Designing a minibinder against Ran guanine nucleotide release factor

An arginine on a target loop stands out at this site, because both helices of the starting binder reach it. Around it lie a hydrophobic patch, a set of strands and several charged side chains. The target is Ran guanine nucleotide release factor from Pentapetalae, and the binder is a 72-residue minibinder whose helices are joined by a long loop.

Target sequence: MPEDISAERPLFGGAISSTFPLRFQDVSNIRQVPDHQEVFVDPARDESLIFELLDFKADVADNGSATWFLQDLAAEQNAEGATVIEQSGVFQADGLQFGDMPTIISTAVGQMAISKGRQGRGAQNLVKVYLANLRLKGVATDVLITAYEPIVINPLSESAIAVGAGVAVPAAQSGCMPMNEVFQLAATSFKVNDWSLFGAAS

Starting binder: MSLKEKLVFLFALFQLRDYYDAPYFDKETGKLKDNPEGSSPSEDEIKEYEKFEEEYYEQYEKVKEEYLKELQ

Structure prediction before any mutation:
């Protein structure tokens, strides 16, 4: 396997960038995604890294916002009863602010039992989910960075067709940057190059 | 890009917040879901998600069928 080289990747037409390993390839090479999303996948490992630009959700408190978004994601995945939050954190991003509004980075890490698509509960995989919420208040935007790392692939899952069933081999054993480091690097290297992306709020 | 890789790329799209399980419609009733924050998608947004979902499943099933034929 090649060494796991990270590079600064353009997002949203280059208005945003983040640094993460080249093994994560842009899904838009195969299929266009919605304009507010960027999706990257390492197809050898069924690992994914997703960036989303959402309208700022004012009724979510800054403290614990990533936990809130992770629980909201669990509800959307029908995984509320099958989700365990393992870690959470908050820190302030240096150099990522608009005007006098500093950016808060909230993180949450958990495990979910989820199925992909319409396969139902009999085909659920156990997946570690990493979520960062970057609150860009000066432009009324919540940024989500979500990373999915399979832990156990159900033999009945369609994922098993492509990458095999069973306990996933950790990325570090394959000479790849582990997903916790990928997630941390992507979140901490997130950079806005052109604030006009966010329109009239500039 | 191999058919296997294409399949994994397409399958990852099921993880998107707004894409997975047609987030705007309850599949049993066919009605818009309630949103406690009062947010509703525009008619154009609904059409885009419906088109995205339909095209996605057609492409996914075609790639999956081709991949399974490679495996015999």
């Amino acid at each position: 396997m090649p060494e796991d080289i990270s590079a600064e990747r353009p997002l949203f037409g280059g208005a945003i960038s983040s640094t993460f390993p080249l093994r994560f390839q842009d899904v838009s090479n195969i299929r266009q995604v919605p304009d507010h999303q960027e999706v990257f996948v390492d197809p050898a490992r069924d690992e994914s890294l997703i960036f989303e630009l959402l309208d700022f959700k004012a009724d979510v408190a800054d403290n614990g916002s990533a936990t809130w978004f992770l629980q909201d994601l669990a509800a959307e995945q029908n995984a509320e009863g099958a989700t365990v939050i393992e870690q959470s954190g908050v820190f302030q991003a240096d150099g990522l602010q608009f005007g006098d509004m500093p950016t808060i980075i909230s993180t949450a890490v958990g495990q979910m039992a989820i199925s992909k698509g319409r396969q139902g509960r009999g085909a659920q995989n156990l997946v570690k989910v990493y979520l960062a919420n970057l609150r860009l208040k000066g432009v009324a935007t919540d940024v989500l960075i979500t990373a999915y790392e399979p832990i156990v692939i159900n033999p009945l899952s369609e994922s098993a067709i492509a990458v095999g069933a069973g306990v996933a081999v950790p990325a570090a054993q394959s000479g790849c940057m582990p997903m916790n480091e990928v997630f941390q690097l992507a979140a901490t290297s997130f950079k806005v190059n052109d604030w006009s992306l966010f329109g009239a709020a500039s | 890009m191999s058919l296997k890789e294409k399949l994994v790329f397409l399958f990852a799209l099921f993880q998107l917040r707004d894409y997975y399980d047609a987030p705007y419609f309850d599949k049993e009733t066919g009605k818009l879901k309630d949103n406690p924050e009062g947010s509703s998608p525009s008619e154009d947004e609904i059409k885009e998600y419906e088109k995205f979902e339909e095209e996605y499943y057609e492409q996914y099933e075609k790639v999956k069928e081709e991949y399974l034929k490679e495996l015999q």

Every structure and outcome here reflects how a prediction model sees the interface, and none comes from an experiment. Each variant is compared with the parent, meaning the best design up to that point.

1. L10A shortens a leucine in the binder's first helix that rests against the target's Ile30 and Arg31, the arginine both helices reach. The edit is predicted to impair binding, and the parent stays. The model cannot place this variant with confidence. Alanine is probably too short to cover the isoleucine and the nonpolar stem of the arginine.

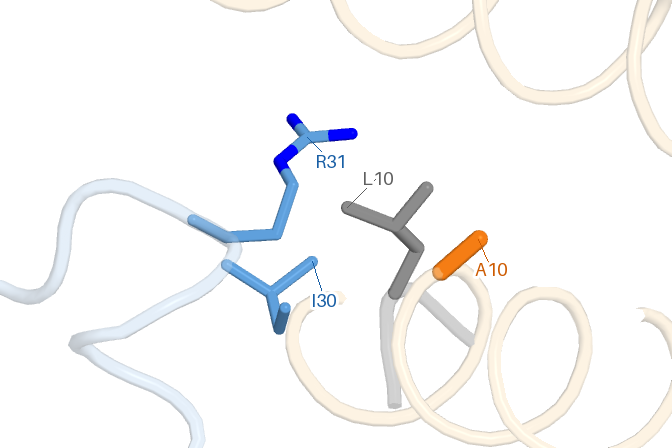
L10A beside target Ile30 and Arg31, with the old side chain in gray, the new one in orange and target residues in blue. Each close-up shows one of several predicted models, with close polar atoms joined by dashes; only those that persist from model to model count as bonds in the text.

2. E37A+F52Y+Q59E changes binder Glu37, which has no stable partner on the target, along with Phe52 and Gln59. Both of the latter hydrogen-bond to target Arg31, Phe52 through its backbone. Predicted affinity is about the same, so the edits are not kept. Tyr52 retains the backbone bond and adds packing and a hydrogen bond to target Gln32, while Glu59 forms a salt bridge with Arg31. However, the binder shifts and its Arg17 loses target Glu76, so gains and losses may cancel.

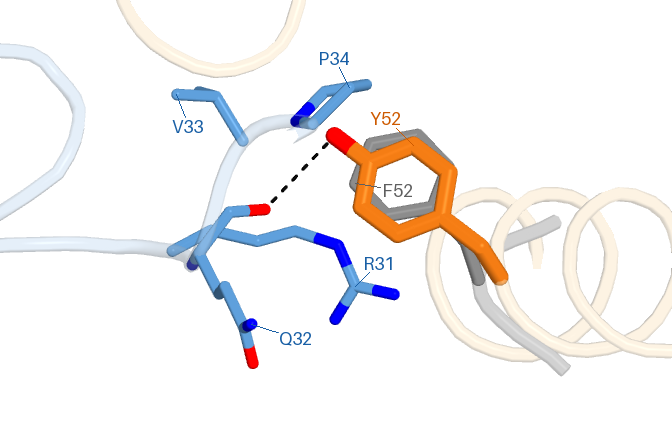
F52Y with target Arg31, Gln32, Val33 and Pro34.

3. F14D+Y67A removes two aromatic rings from the binder. Phe14 lies against target Lys116 and Gly117, and Tyr67 leans on target Ile161 and hydrogen-bonds to its backbone. By the model, this variant is less likely to bind, and it is set aside. No reliable arrangement of the complex emerges. Lost ring packing is a plausible cause, though this pair cannot show how much each edit matters.

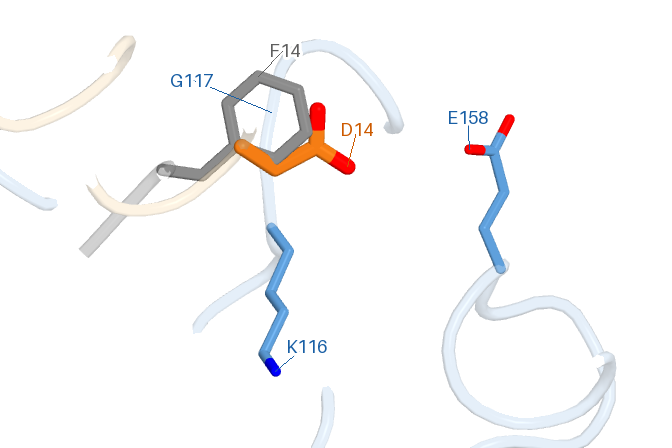
F14D laid onto the parent's pose, near target Lys116, Gly117 and Glu158.

4. F9L alters a first-helix phenylalanine that touches target Gln25, Val27, Ile30, Val41 and Pro43. Predicted affinity rises, and this variant becomes the parent. Leu9 gives up the polar Gln25 but keeps the hydrophobic partners. Elsewhere, binder Gln15 gains a hydrogen bond to target Lys116, and binder Tyr67 loses its bond to the backbone of target Ile161. A smaller, more flexible side chain may fit this aliphatic patch more comfortably than a rigid ring.

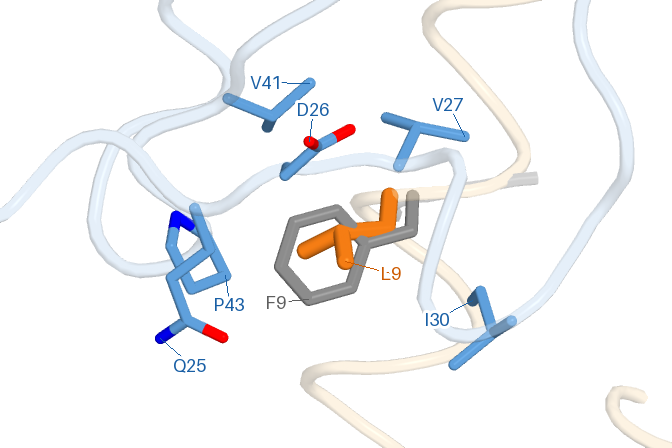
F9L among target Gln25, Val27, Ile30, Val41 and Pro43.

5. L13K+Q59M+Y60E spans both binder helices. In the parent, Leu13 sits against target Val27 and Arg31, Gln59 hydrogen-bonds to the backbone of target Ile30, and Tyr60 packs against and hydrogen-bonds to target Glu158. The combination is predicted to be very harmful and is dropped. The model finds no dependable pose, but charge offers a likely explanation: lysine would land on a greasy surface beside Arg31, and glutamate would face Glu158. Methionine also cannot donate the glutamine's hydrogen bond. Any of these could contribute.

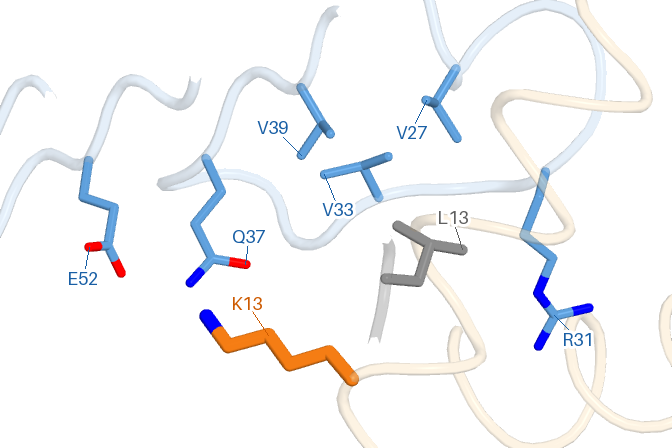
L13K laid onto the parent's pose, with target Val27, Arg31, Val33 and Val39.

6. L16F enlarges a leucine at the start of the binder's loop, which nestles against Gln37, Val39 and Ile50 on the target's strands. Predicted affinity falls, so leucine remains. Phe16 makes no lasting contact with the target, and its neighbor Gln15 loses hydrogen bonds to target Ser48 and Lys116. The ring seems not to fit the space that leucine fills, a reminder that shape matters as well as hydrophobicity.

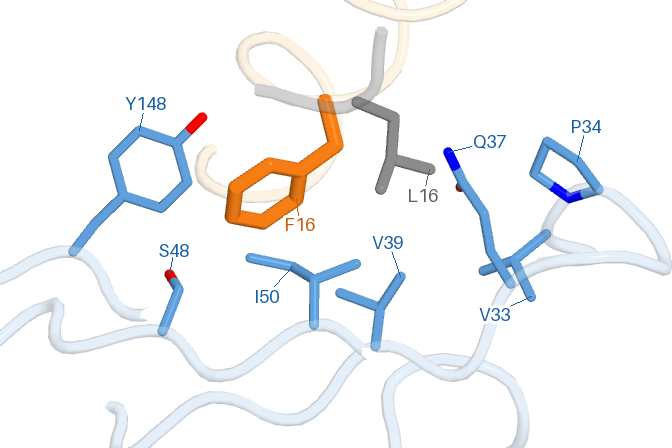
L16F with target Gln37, Val39, Ser48 and Ile50.

7. K4W replaces a lysine near the binder's N-terminus that touches target Ala162 and hydrogen-bonds to its backbone. The variant is far less likely to bind, by the model, and the parent is unchanged. Its placement on the target is uncertain. One reading is that a slender lysine can lie beside this target helix where a broad indole cannot.

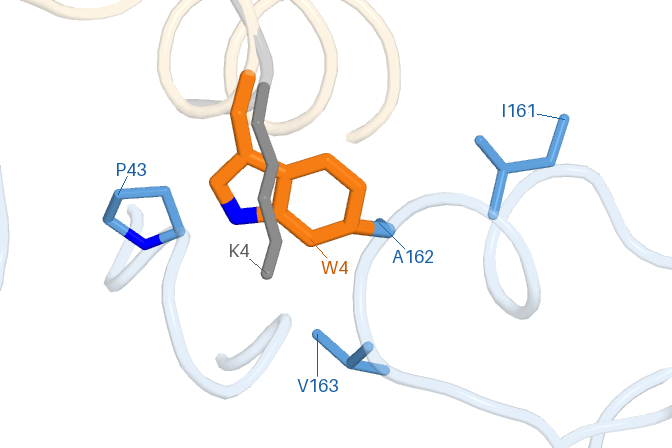
K4W near target Pro43, Ile161, Ala162 and Val163.

8. E28T+E55W exchanges two binder glutamates: Glu28 in the loop, which contacts target Asn78, and Glu55 in the second helix, which only grazes target Arg31. Together the edits are predicted to impair binding severely, and neither is kept. There is no trustworthy pose to inspect, and the parent's modest contacts at these positions do not explain so large an effect.

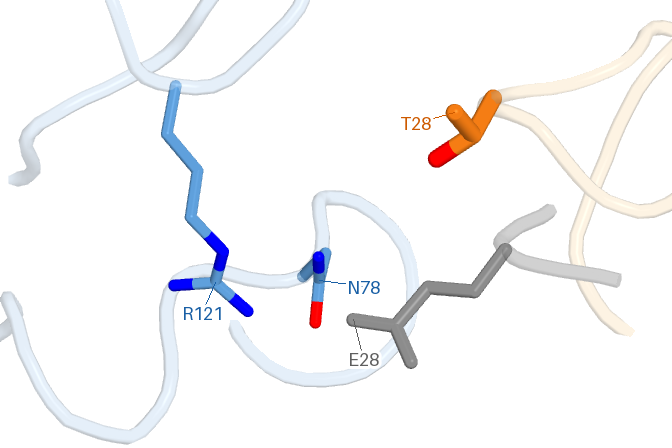
E28T laid onto the parent's pose, beside target Asn78 and Arg121.

9. Y67A, now on its own, trims the second-helix tyrosine that rests on target Ile161. Predicted affinity falls sharply, and the tyrosine stays. The model no longer settles on a binding arrangement. Since this parent already lacks the tyrosine's hydrogen bond to the target, the loss probably reflects the packing of the ring. Y67A may also account for the result of variant 3, although that had a different parent.

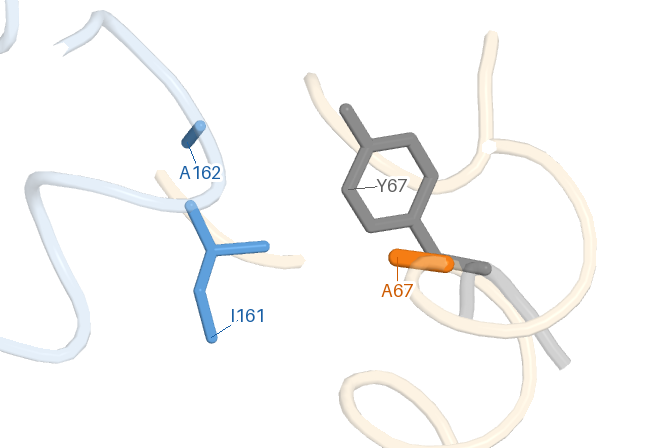
Y67A next to target Ile161 and Ala162.

10. F11G+Y20R changes binder Phe11, a first-helix residue lying against target Lys116, Glu158 and Ser159, and binder Tyr20, a loop residue with no consistent target contact. The pair is predicted to improve binding greatly, and both edits pass into the new parent. Gly11 just brushes Lys116, and Arg20 has no steady partner in this structure. Binder Leu13, however, now reaches target Val33 and Val39, and binder Gln15 trades its bond to Lys116 for a backbone hydrogen bond to target Tyr148. Removing a bulky ring from polar surroundings may let the helix seat better, but neither edit is tested alone.

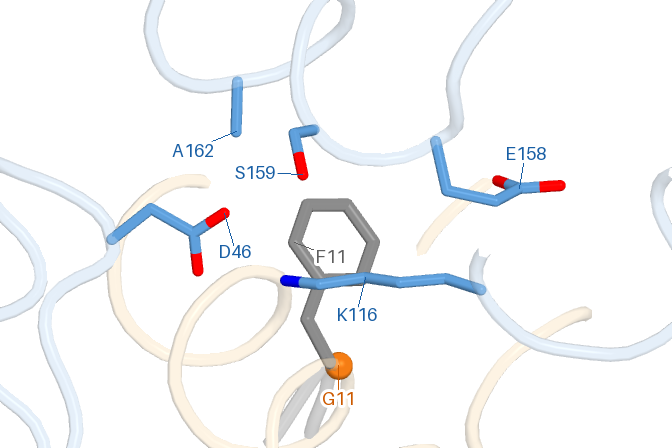
F11G with target Lys116, Glu158 and Ser159.

11. K4M+L13Q edits the first helix at Lys4, which touches target Ala162, and at Leu13, now surrounded by target Val27, Arg31, Val33 and Val39. By the model, binding becomes much less likely, and the variant is discarded. It has no well-defined pose. A polar amide among valines would be costly, which fits the result with Lys13 in variant 5. Yet replacing Lys4 was also unfavorable in variant 7, so either edit could be responsible.

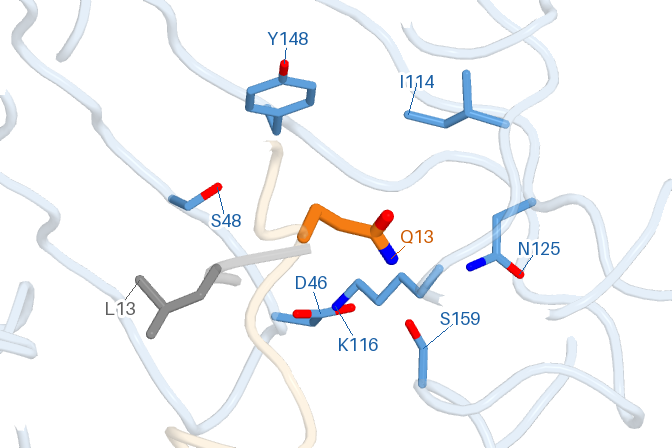
L13Q laid onto the parent's pose, in a view that includes target Asp46, Ser48, Lys116 and Tyr148.

12. F14Y+D21N+L68N alters binder Phe14, which covers target Lys116 and Gly117, binder Asp21 in the loop, and binder Leu68, which skims target Ile161. Asp21 touches target Leu54, pairs backbone to backbone with target Asp55 and forms a salt bridge with target Lys57, though it also lies near the target's negative Asp72. Predicted affinity falls steeply, and the parent stands. Tyr14 and Asn68 keep the old contacts, whereas Asn21 loses its hold, and binder Ala22 and Pro23 come away from target His36. This points to the lost aspartate as the likeliest cause, without isolating it.

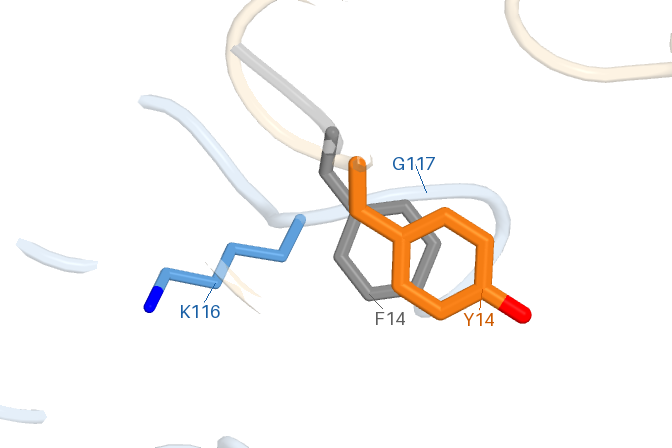
F14Y beside target Lys116 and Gly117.

13. Y19I+L32I+F52W involves the binder's loop and second helix. Tyr19 has no regular target contact, Leu32 pairs its backbone with target Leu197 and leans on target Phe198, and Phe52 lies along target Gln32, Val33 and Pro34. The set is predicted to be helpful and is carried forward. Ile19 lightly touches target His36, and Ile32 does what leucine did. Trp52 packs against target Arg31, Val33 and Pro34, bonds to Arg31 through its own backbone, and hydrogen-bonds to the backbone of Gln32. An indole offers both a broad face and a hydrogen-bond donor, which may suit this target loop, though the other edits could share the credit.

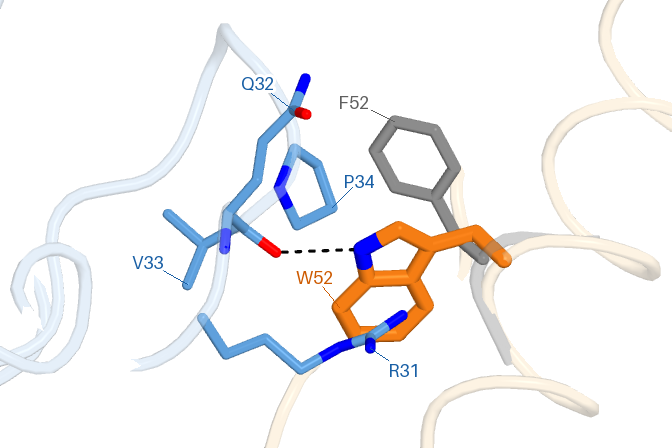
F52W with target Arg31, Gln32, Val33 and Pro34.

14. Y60H swaps the second-helix tyrosine that touches and hydrogen-bonds to target Glu158. The edit is predicted to be harmless but brings no clear gain, so the parent keeps tyrosine. His60 makes the same kinds of contact with Glu158, suggesting that either polar ring can do this job.

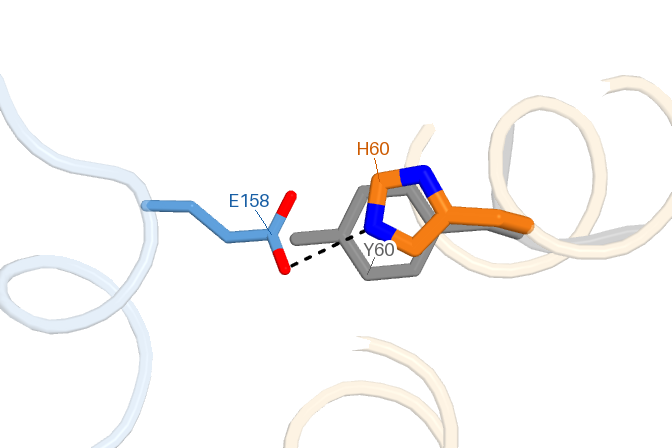
Y60H next to target Glu158.

15. Q15W replaces a glutamine at the end of the first helix that hydrogen-bonds to target Ser48, bonds through its backbone to target Gln77 and rests on target Tyr148. The edit is predicted to be harmful and is not kept. Trp15 packs against target Ile114, Lys116 and Tyr148, but the hydrogen bonds are gone. The added surface apparently does not make up for them.

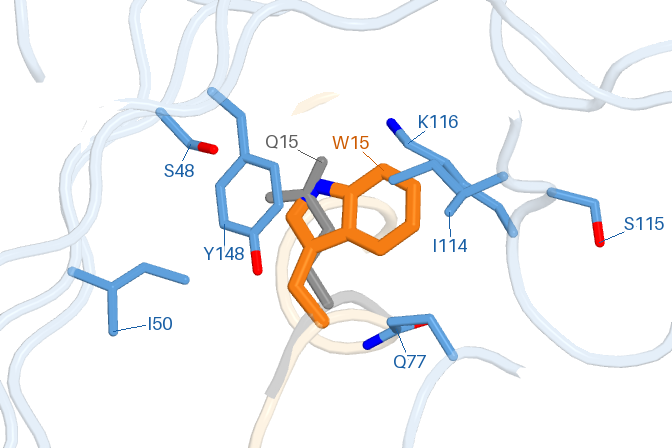
Q15W among target Ser48, Gln77, Ile114, Lys116 and Tyr148.

The best design overall is variant 13, which carries F9L+F11G+Y19I+Y20R+L32I+F52W. By the model, it is far more likely to bind than the starting design, and its interface is predicted with confidence.

Final binder: MSLKEKLVLLGALFQLRDIRDAPYFDKETGKIKDNPEGSSPSEDEIKEYEKWEEEYYEQYEKVKEEYLKELQ

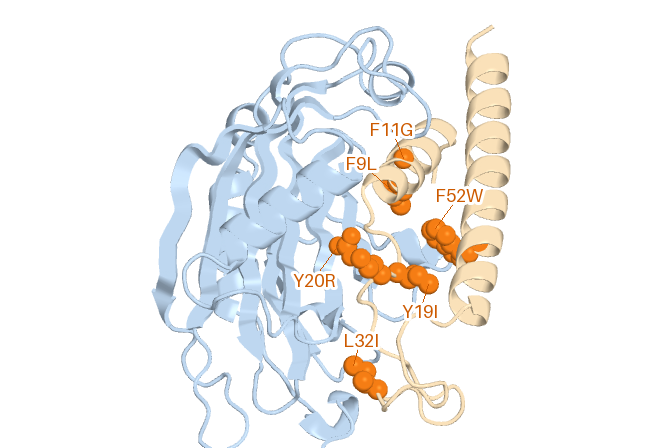
The whole final complex, with the target in pale blue, the binder in pale orange and side chains that differ from the start as orange spheres.

Against this target, the predictions favor a group of leucines at binder positions 9, 10, 13 and 16, covering the surface formed by target Val27, Ile30, Arg31, Val33, Val39, Val41 and Ile50. Nearby, they favor binder Gln15 for its hydrogen bond to target Ser48, and the best design retains a ring at position 14 against target Lys116 and Gly117. Glycine at binder position 11 is favored together with Arg20, which forms a salt bridge with target Asp72 in the final model.

In the binder's loop, the modelled interface pairs Arg17 with target Glu52 and Asp72, and Asp21 with target Lys57. On the second helix, the predictions favor rings: Trp52 by target Arg31 (tested only alongside Ile19 and Ile32), tyrosine or histidine at position 60 facing target Glu158, and Tyr67 on target Ile161.

The predictions argue against cutting binder Leu10 or Tyr67 down to alanine, and against bulky aromatics in place of binder Lys4, Gln15 or Leu16. With less certainty, since these edits came in groups, they also discourage a polar residue at binder position 13, an acid at 60, loss of the charge at 21, and replacing the binder's Glu28 and Glu55 together.